Mutating a minibinder against a DUF2384 domain-containing protein

The surface that the binder covers is a mostly helical face, together with an adjoining loop, on a DUF2384 domain-containing protein from Rhodanobacteraceae. The target sequence may be just one domain of that protein. All structures here are predicted, and the binding outcomes are computed from them rather than measured.

Target: MNAIEEGVLSMHNSESFKHMGARLEELHAAREQAAFAAFSMLEERWNEFSDMLIIGLGDRTRAVWWMCTRQRSLEGKNAYQVIADGEQDRLWDVVEDLCGTQEC

Starting minibinder, 89 residues: NNLSNLSPSERRRILTRAIIDTLKFFYKTGQLDEEEAEEALELAEIKAEEQEPVTIEEAAAVLLETFEEIGVEVDPEGVYMFLYEFAKA

Structure prediction before any mutation:
């Protein structure tokens, strides 16, 4: 492969990765916005649970990300998936354990 | 804290602490049991010293390699997000 072809391939790859990088940043921002919006909806629809979670984790932003993260205690699902599966009572029990011995 | 405004030495210090805080959080929330947490803390400190992470991505790699080596499954996005939150503190 001659130097001219290598230069063209290098320039093409640089522009392609620059575009992919910008796209990934857009997707990251959209995921963050969706995570906070979903938690706001959770707070409106199930305030007792969201309050318990915030208290247990010590911070609202931690609770936002905990809800979106796959959890060993939820058998590899995130909390929104557990709710979607109709297993809200199990989710409540897991978070109650996370908060220690407090009765709810 | 904006990491981009800090020296590499300061970033390395902050990120190493964030790695430890993330592991402690995972223990408190049930992602790690006591033995796994002890192993992860020890291994992650060694890896952080060797790799000297100065970006969130490099620090996340330390954690993910640690979990891989001790055989613990984790959500990589969760590792990144909690690490980022602790690095801001």
């Amino acid at each position: 492969m001659n130097a001219i072809e290598e230069g063209v391939l290098s320039m093409h790859n640089s522009e392609s990765f620059k575009h992919m990088g910008a796209r990934l940043e857009e997707l990251h921002a959209a995921r963050e916005q969706a995570a906070f919006a979903a938690f706001s909806m959770l707070e409106e629809r199930w305030n007792e649970f969201s309050d318990m979670l915030i208290i247990g984790l010590g911070d609202r932003t931690r609770a936002v990300w905990w809800m979106c993260t796959r959890q060993r205690s939820l058998e590899g699902k995130n909390a929104y998936q557990v709710i979607a599966d109709g297993e809200q009572d199990r989710l409540w029990d897991v978070v109650e354990d996370l908060c220690g011995t407090q009765e709810c | 804290n904006n990491l981009s405004n800090l020296s590499p030495s300061e970033r390395r210090r902050i990120l190493t602490r964030a790695i430890i805080d993330t592991l402690k959080f995972f223990y408190k929330t049930g992602q790690l049991d006591e033995e796994e947490a002890e192993e992860a803390l020890e291994l992650a400190e060694i890896k952080a010293e060797e790799q000297e992470p100065v970006t969130i991505e490099e620090a996340a790699a330390v954690l993910l390699e640690t979990f891989e080596e001790i055989g613990v499954e984790v959500d990589p996005e969760g590792v990144y997000m909690f690490l980022y939150e602790f690095a801001k503190a």

At the start, binder helix 4 lies against target Arg31, Thr61, Arg62 and Trp65, while helix 1 reaches target Leu57 and Leu98. Binder Gln31, Glu36 and Asp75 meet the target loop from Thr69 to Arg72. Every mutation is in the binder, and each variant is built on and compared with the working design, the best one so far.

1. The variant p.Phe82Leu changes a helix 4 residue that packs against target Arg62, Trp65 and Trp66. If this mutation were made, binding would probably be compromised. Of those partners, Leu82 keeps only Trp65. Binder Gln31 also loses its hydrogen bond to the backbone of target Arg70, although contacts appear elsewhere, including a salt bridge from binder Lys88 to target Glu32. Leucine likely lacks the broad, flat surface needed to span this site.

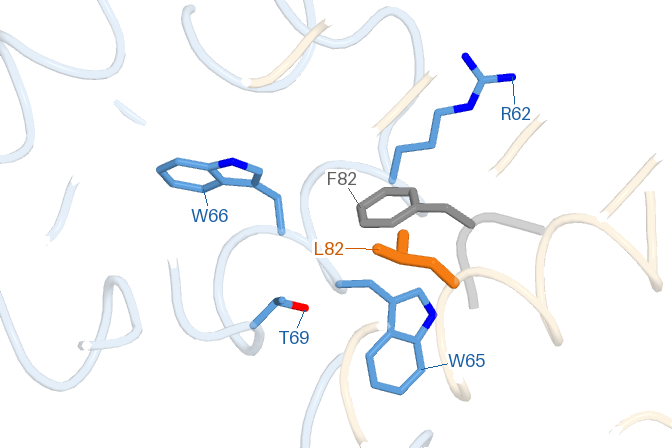
The p.Phe82Leu site with target Arg62, Trp65 and Trp66, showing the old side chain in gray, the new one in orange and target residues in blue. In every panel, a dashed line is a polar contact in that particular model; only those that persist from model to model count as bonds in the text.

2. This variant combines p.Asp75Trp and p.Glu77Tyr. Binder Asp75, in a loop, rests on target Thr69 and Arg70 and hydrogen bonds to the Arg70 backbone, while Glu77 in helix 4 forms a salt bridge with target Arg31. When the pair is modeled, the complex is greatly destabilized. The prediction settles on no reliable placement, so the new contacts cannot be read. Trading two acids for bulky rings near arginines plausibly costs both fit and charge attraction, but the blame cannot be divided.

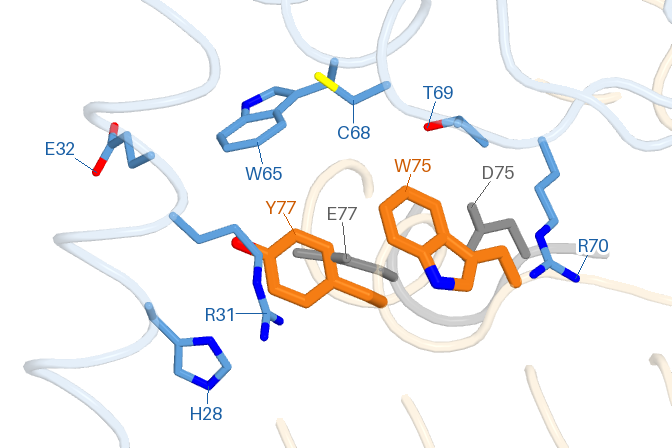
The p.Asp75Trp and p.Glu77Tyr sites with target Arg31, Trp65, Thr69 and Arg70.

3. Next come p.Phe25Ile and p.Asp75Asn. Binder Phe25, in helix 1, lies against target Leu57, and Asp75 holds the target loop at Thr69 and Arg70. Carrying both mutations, the binder forms a predicted interaction far weaker than that of the working design. Again its position on the target is uncertain. Asparagine keeps the shape of aspartate without the charge, and isoleucine is shorter than phenylalanine, so either lost attraction or lost packing could be responsible.

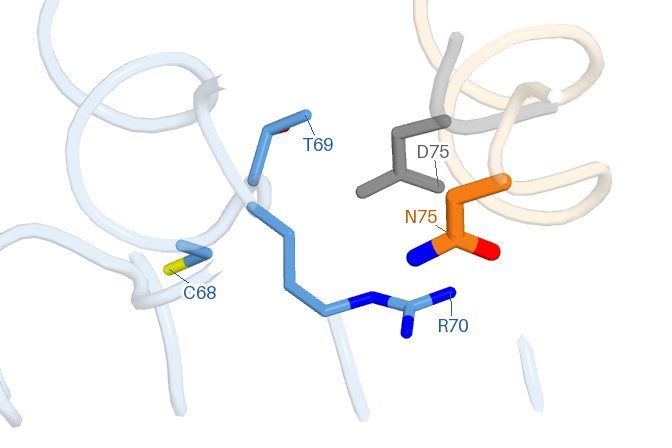
The p.Asp75Asn site with target Cys68, Thr69 and Arg70.

4. The mutation p.Glu36Lys reverses the charge of a helix 2 residue that forms a salt bridge with target Arg72. Here the computed call is that binding is sharply down. Lys36 finds no lasting partner. Binder Gln31 gains a hydrogen bond to target Gln71 but loses the one from its own backbone to Arg72. With only one residue changed, this is good evidence that the model favors an acid here, probably because it secures Arg72 where lysine would repel it.

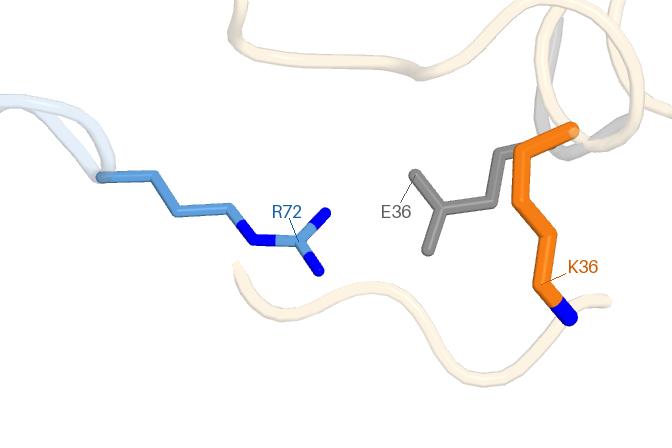
The p.Glu36Lys site with target Arg72.

5. In p.Asp75Gly with p.Phe86Glu, the changes fall on the binder aspartate beside target Thr69 and Arg70 and on a helix 4 ring that leans on target Arg62. With these mutations, binding would probably be impaired. Gly75 makes no consistent contact, while Glu86 forms a salt bridge with Arg62. Binder Phe82 shifts from target Arg62 toward Thr69, and binder Glu85 gains a hydrogen bond to target Trp65. The new polar contacts apparently do not repay the lost loop contacts and packing.

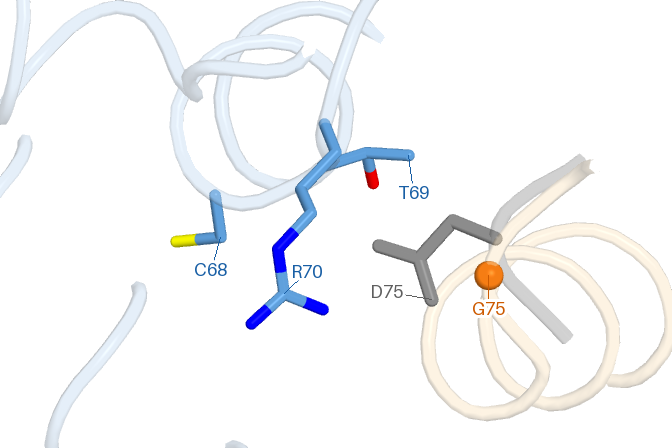
The p.Asp75Gly site with target Cys68, Thr69 and Arg70.

6. This variant pairs p.Leu64Met with p.Met81Glu. Binder Leu64, in helix 3, has no regular contact with the target, and Met81, in helix 4, packs against target Trp65. When the pair is modeled, the complex is greatly stabilized, and the variant becomes the working design. Glu81 stays on Trp65 while adding a hydrogen bond to target His28 and a salt bridge to target Arg31, which binder Glu77 gives up. Binder Tyr80 and Tyr84 also settle against His28. Glutamate seems well suited, with a carbon stem for the ring and a charged tip for the polar neighbors. Met64 stays clear of the target, making Glu81 the likelier cause, though it is not tested alone.

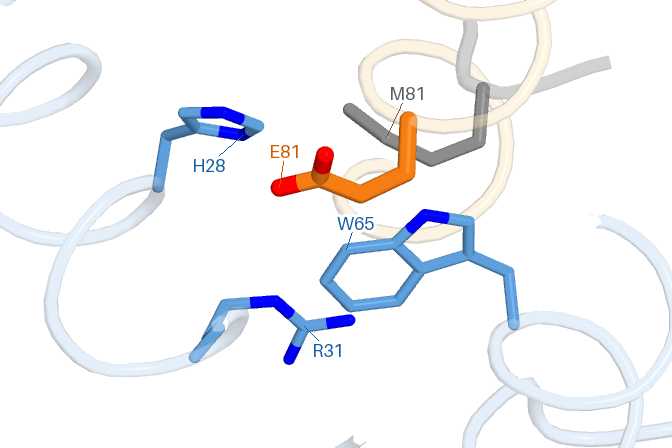
The p.Met81Glu site with target His28, Arg31 and Trp65.

7. The mutation p.Phe86Met replaces the helix 4 ring that rests on target Arg62. Carrying it, the binder forms a predicted interaction that roughly matches that of the working design, which is retained. Met86 rests on Arg62 too. A flexible nonpolar side chain seems to cover the arginine about as well as an aromatic one.

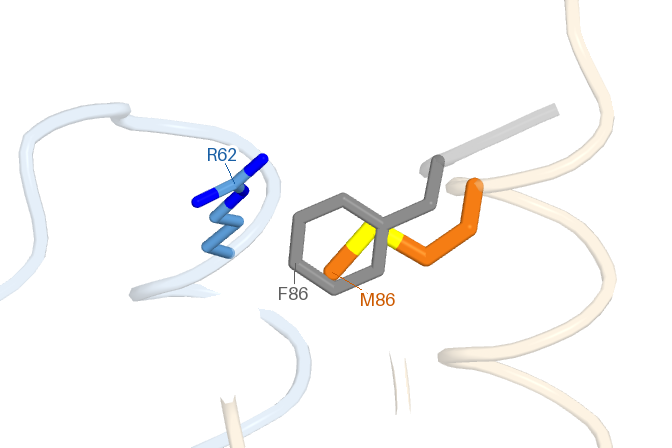
The p.Phe86Met site with target Arg62.

8. Two helix 4 neighbors change in p.Tyr80Glu with p.Glu81Phe. Binder Tyr80 packs against target His28, and Glu81 engages target His28, Arg31 and Trp65. The computed call for this pair is that binding is down. Glu80 and binder Glu77 now form salt bridges with Arg31, and Phe81 lies against Arg31 and Trp65. However, both mutated positions lose His28, as does binder Tyr84. This suggests that pairing with the arginine cannot make up for leaving the histidine.

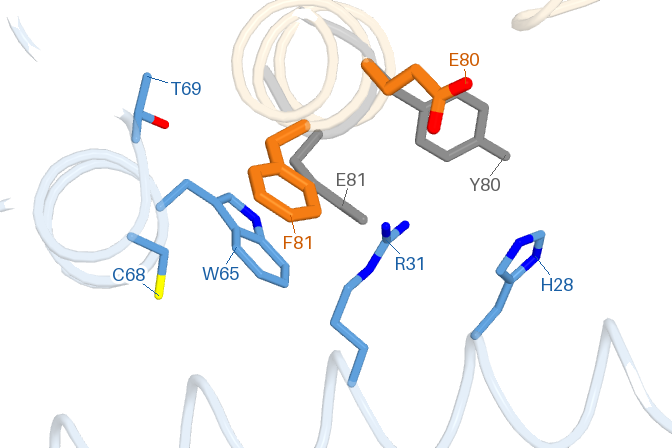
The p.Tyr80Glu and p.Glu81Phe sites with target His28, Arg31 and Trp65.

9. The next variant carries p.Gln31Met and p.Gly78Asp. Binder Gln31, in a loop, packs against target Gln71 and hydrogen bonds to the backbone of target Arg70 and Arg72. Gly78, in helix 4, only grazes target Thr69. If both mutations were made, binding would probably be severely compromised. Met31 contacts Thr69 and Gln71 and bonds to Arg72 through its backbone, but its side chain cannot replace the amide's hydrogen bonds. Asp78 forms a salt bridge with target Arg31 and presses on Thr69, while binder Asp75 loses its Thr69 contact and its bond to the Arg70 backbone. Binder Phe82 also leaves target Arg62. Either mutation could be loosening the hold on the target loop.

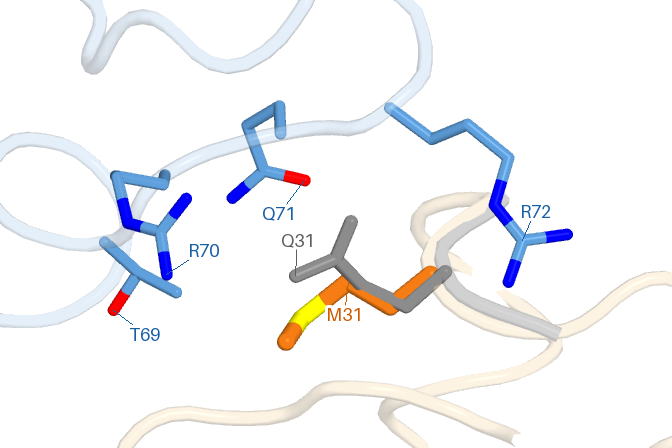
The p.Gln31Met site with target Thr69, Arg70, Gln71 and Arg72.

10. The mutation p.Gln31Trp changes only the binder glutamine that bonds to the backbone of target Arg70 and Arg72. When it is modeled, the complex is strongly destabilized. Trp31 spreads over target Thr69, Arg70 and Gln71 and bonds to Arg72 through its own backbone, but the side-chain hydrogen bonds are gone. Extra bulk appears to be a poor substitute for a polar partner to the loop's exposed backbone.

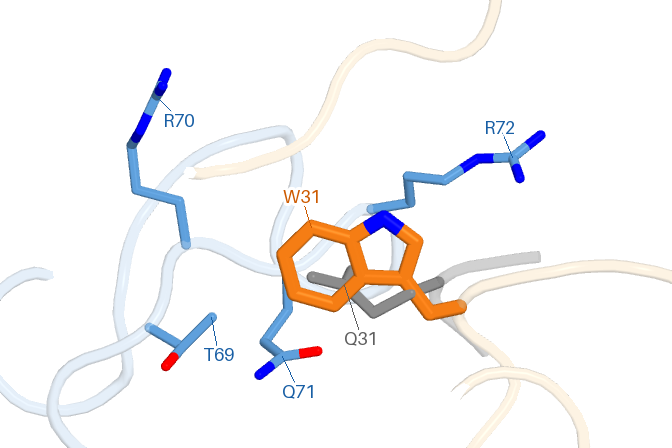
The p.Gln31Trp site with target Thr69, Arg70, Gln71 and Arg72.

11. This variant joins p.Lys28Glu and p.Glu81Leu. Binder Lys28, in helix 1, touches target Gln102, and Glu81 bonds to target His28 and Arg31 while resting on Trp65. Carrying the pair, the binder is expected to interact far more weakly than the working design. Glu28 just brushes target Leu98. Leu81 packs against Arg31 and Trp65 but offers no polar bonds. Binder Tyr80 leaves His28 and Asp75 leaves target Thr69, although Glu77 regains its salt bridge to Arg31. As in variant 8, a nonpolar residue at 81 seems a poor fit, but the charge reversal at 28 may contribute.

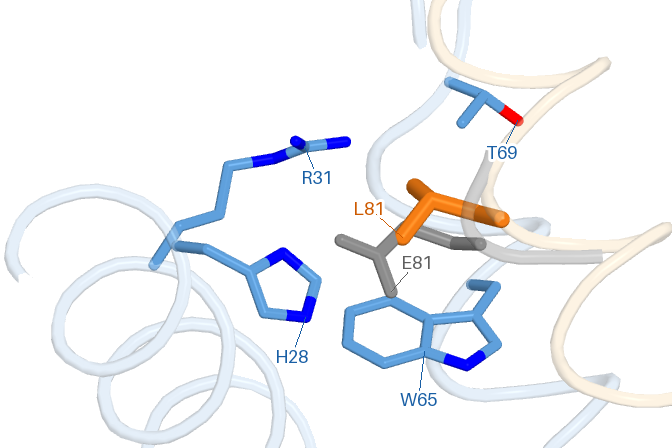
The p.Glu81Leu site with target His28, Arg31 and Trp65.

12. The mutation p.Phe82Met returns to the helix 4 ring that spans target Arg62, Trp65 and Trp66. The predicted call is that binding is down. Met82 makes only glancing contact with Arg62 and Trp65 and misses Trp66, and binder Tyr80 slips off target His28. Taken with the leucine variant, this suggests that the site needs the size and shape of a ring as well as nonpolar character.

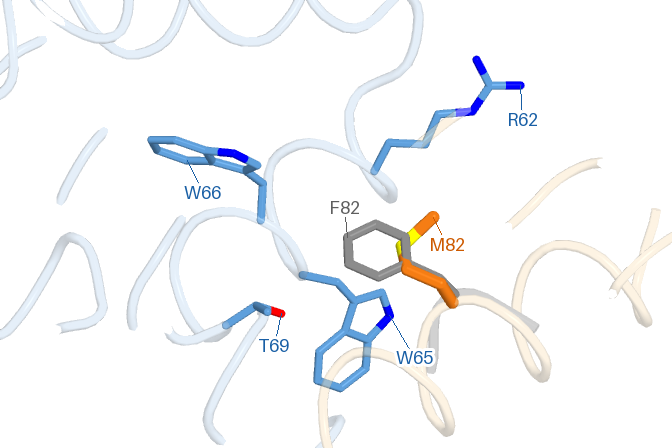
The p.Phe82Met site with target Arg62, Trp65 and Trp66.

13. The mutation p.Gln31Asn shortens the binder loop residue that packs against target Gln71 and bonds to the backbone of Arg70 and Arg72. If it were made, binding would probably be improved, so this becomes the working design. Asn31 gives up Arg70 but hydrogen bonds to Gln71 and to the Arg72 backbone, and its own backbone also bonds to Arg72. Binder Glu77 recovers its salt bridge with target Arg31. Unlike methionine and tryptophan, asparagine keeps the amide, and its shorter reach may fit the loop more snugly.

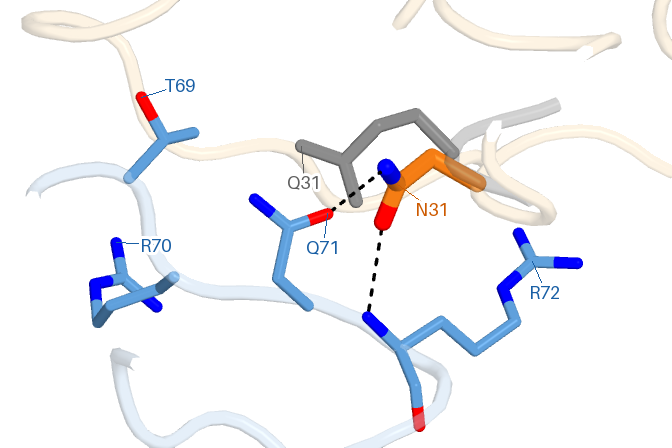
The p.Gln31Asn site with target Thr69, Arg70, Gln71 and Arg72.

14. Helix 3 changes in p.Glu57Gln with p.Ala60Phe. Binder Glu57 touches target Leu24, while Ala60 makes no lasting contact. When the pair is modeled, the complex is stabilized, and the variant becomes the working design. Gln57 lies against target Gly21 and Ala22 and hydrogen bonds to target Glu25, and Phe60 covers target Met20, Gly21 and Leu24. Binder Ala61 and Met64 now reach target Phe17, and binder Glu65 bonds to target Ser14, while the Glu77 salt bridge lapses again. The ring probably fills space left open over the glycine, and the amide may relieve repulsion from Glu25. Their separate effects are unknown.

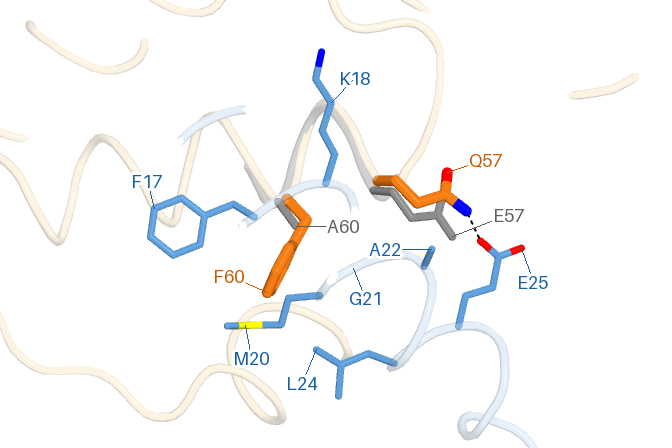
The p.Glu57Gln and p.Ala60Phe sites, with the old binder laid onto the new pose, beside target Phe17, Met20, Gly21, Ala22, Leu24 and Glu25.

15. The mutation p.Glu65Gln removes the charge from a helix 3 residue that hydrogen bonds to target Ser14 and packs against Ser14 and Phe17. Carrying it, the binder forms a predicted interaction about equal to that of the working design, which stays in place. Gln65 makes the same contacts. Serine can bond to either an acid or an amide, so the charge is probably dispensable.

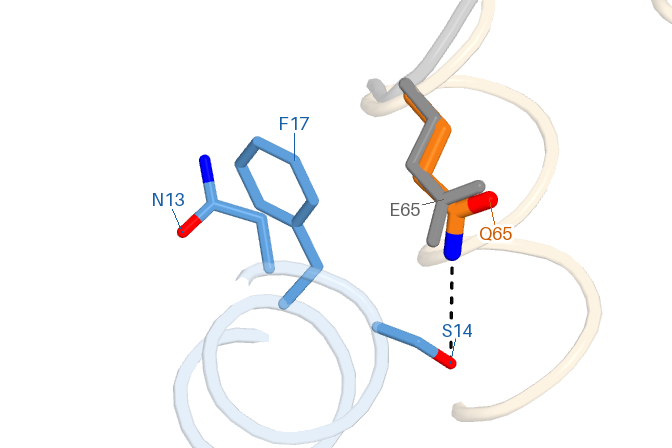
The p.Glu65Gln site with target Asn13, Ser14 and Phe17.

16. This variant combines p.Lys28Leu and p.Thr29Val in helix 1. Binder Lys28 now just skims target Leu98, and Thr29 sits against target Trp66 and Leu98. The computed call is that binding is essentially flat, and the working design is kept. Leu28 lightly touches Leu98 and target Gln102, while Val29 keeps the contacts of threonine. The likely reason is that position 28 is peripheral and valine closely mimics threonine's shape.

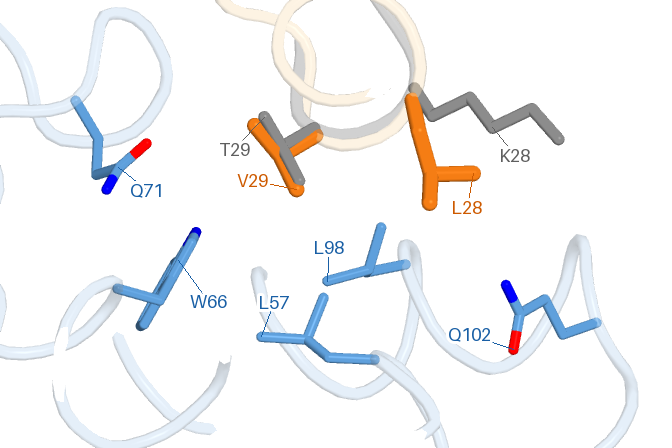
The p.Lys28Leu and p.Thr29Val sites with target Trp66, Leu98 and Gln102.

The best design overall is variant 14, which carries p.Gln31Asn, p.Glu57Gln, p.Ala60Phe, p.Leu64Met and p.Met81Glu. Its interface is modeled with confidence, and its predicted binding is far better than that of the starting design.

Final sequence: NNLSNLSPSERRRILTRAIIDTLKFFYKTGNLDEEEAEEALELAEIKAEEQEPVTIQEAFAVLMETFEEIGVEVDPEGVYEFLYEFAKA

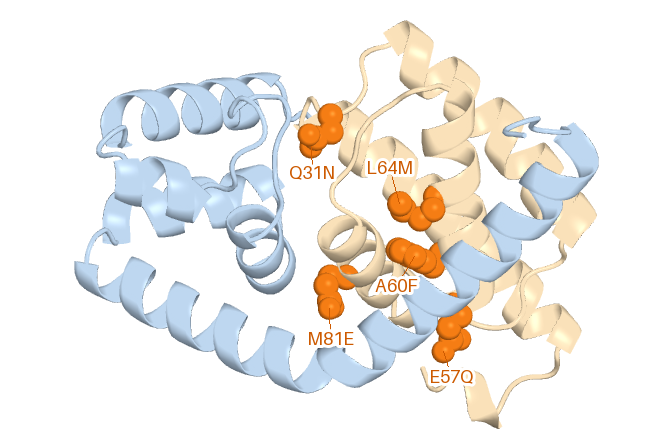
The whole final complex, with the target in pale blue, the binder in pale orange and the side chains that differ from the start as orange spheres.

Against the target loop from Thr69 to Arg72, the predictions favor a short amide at binder position 31 and an acid at 36 facing Arg72. They also appear to favor aspartate at 75, although every replacement there comes with a second mutation. On helix 4, they favor phenylalanine at 82 across target Arg62, Trp65 and Trp66. The best designs also have glutamate at 81 linking target His28 and Arg31, with tyrosines at 80 and 84 alongside. On helix 3, glutamine at 57 together with phenylalanine at 60 extends the interface along the target helix from Ser14 to Glu25.

The predictions tolerate methionine at binder position 86, glutamine at 65, and leucine at 28 paired with valine at 29. They argue against large nonpolar side chains at 31, a positive charge at 36, leucine or methionine at 82, and probably nonpolar residues at 81. They also discourage chasing a new salt bridge when it costs the contacts with target His28 or the target loop.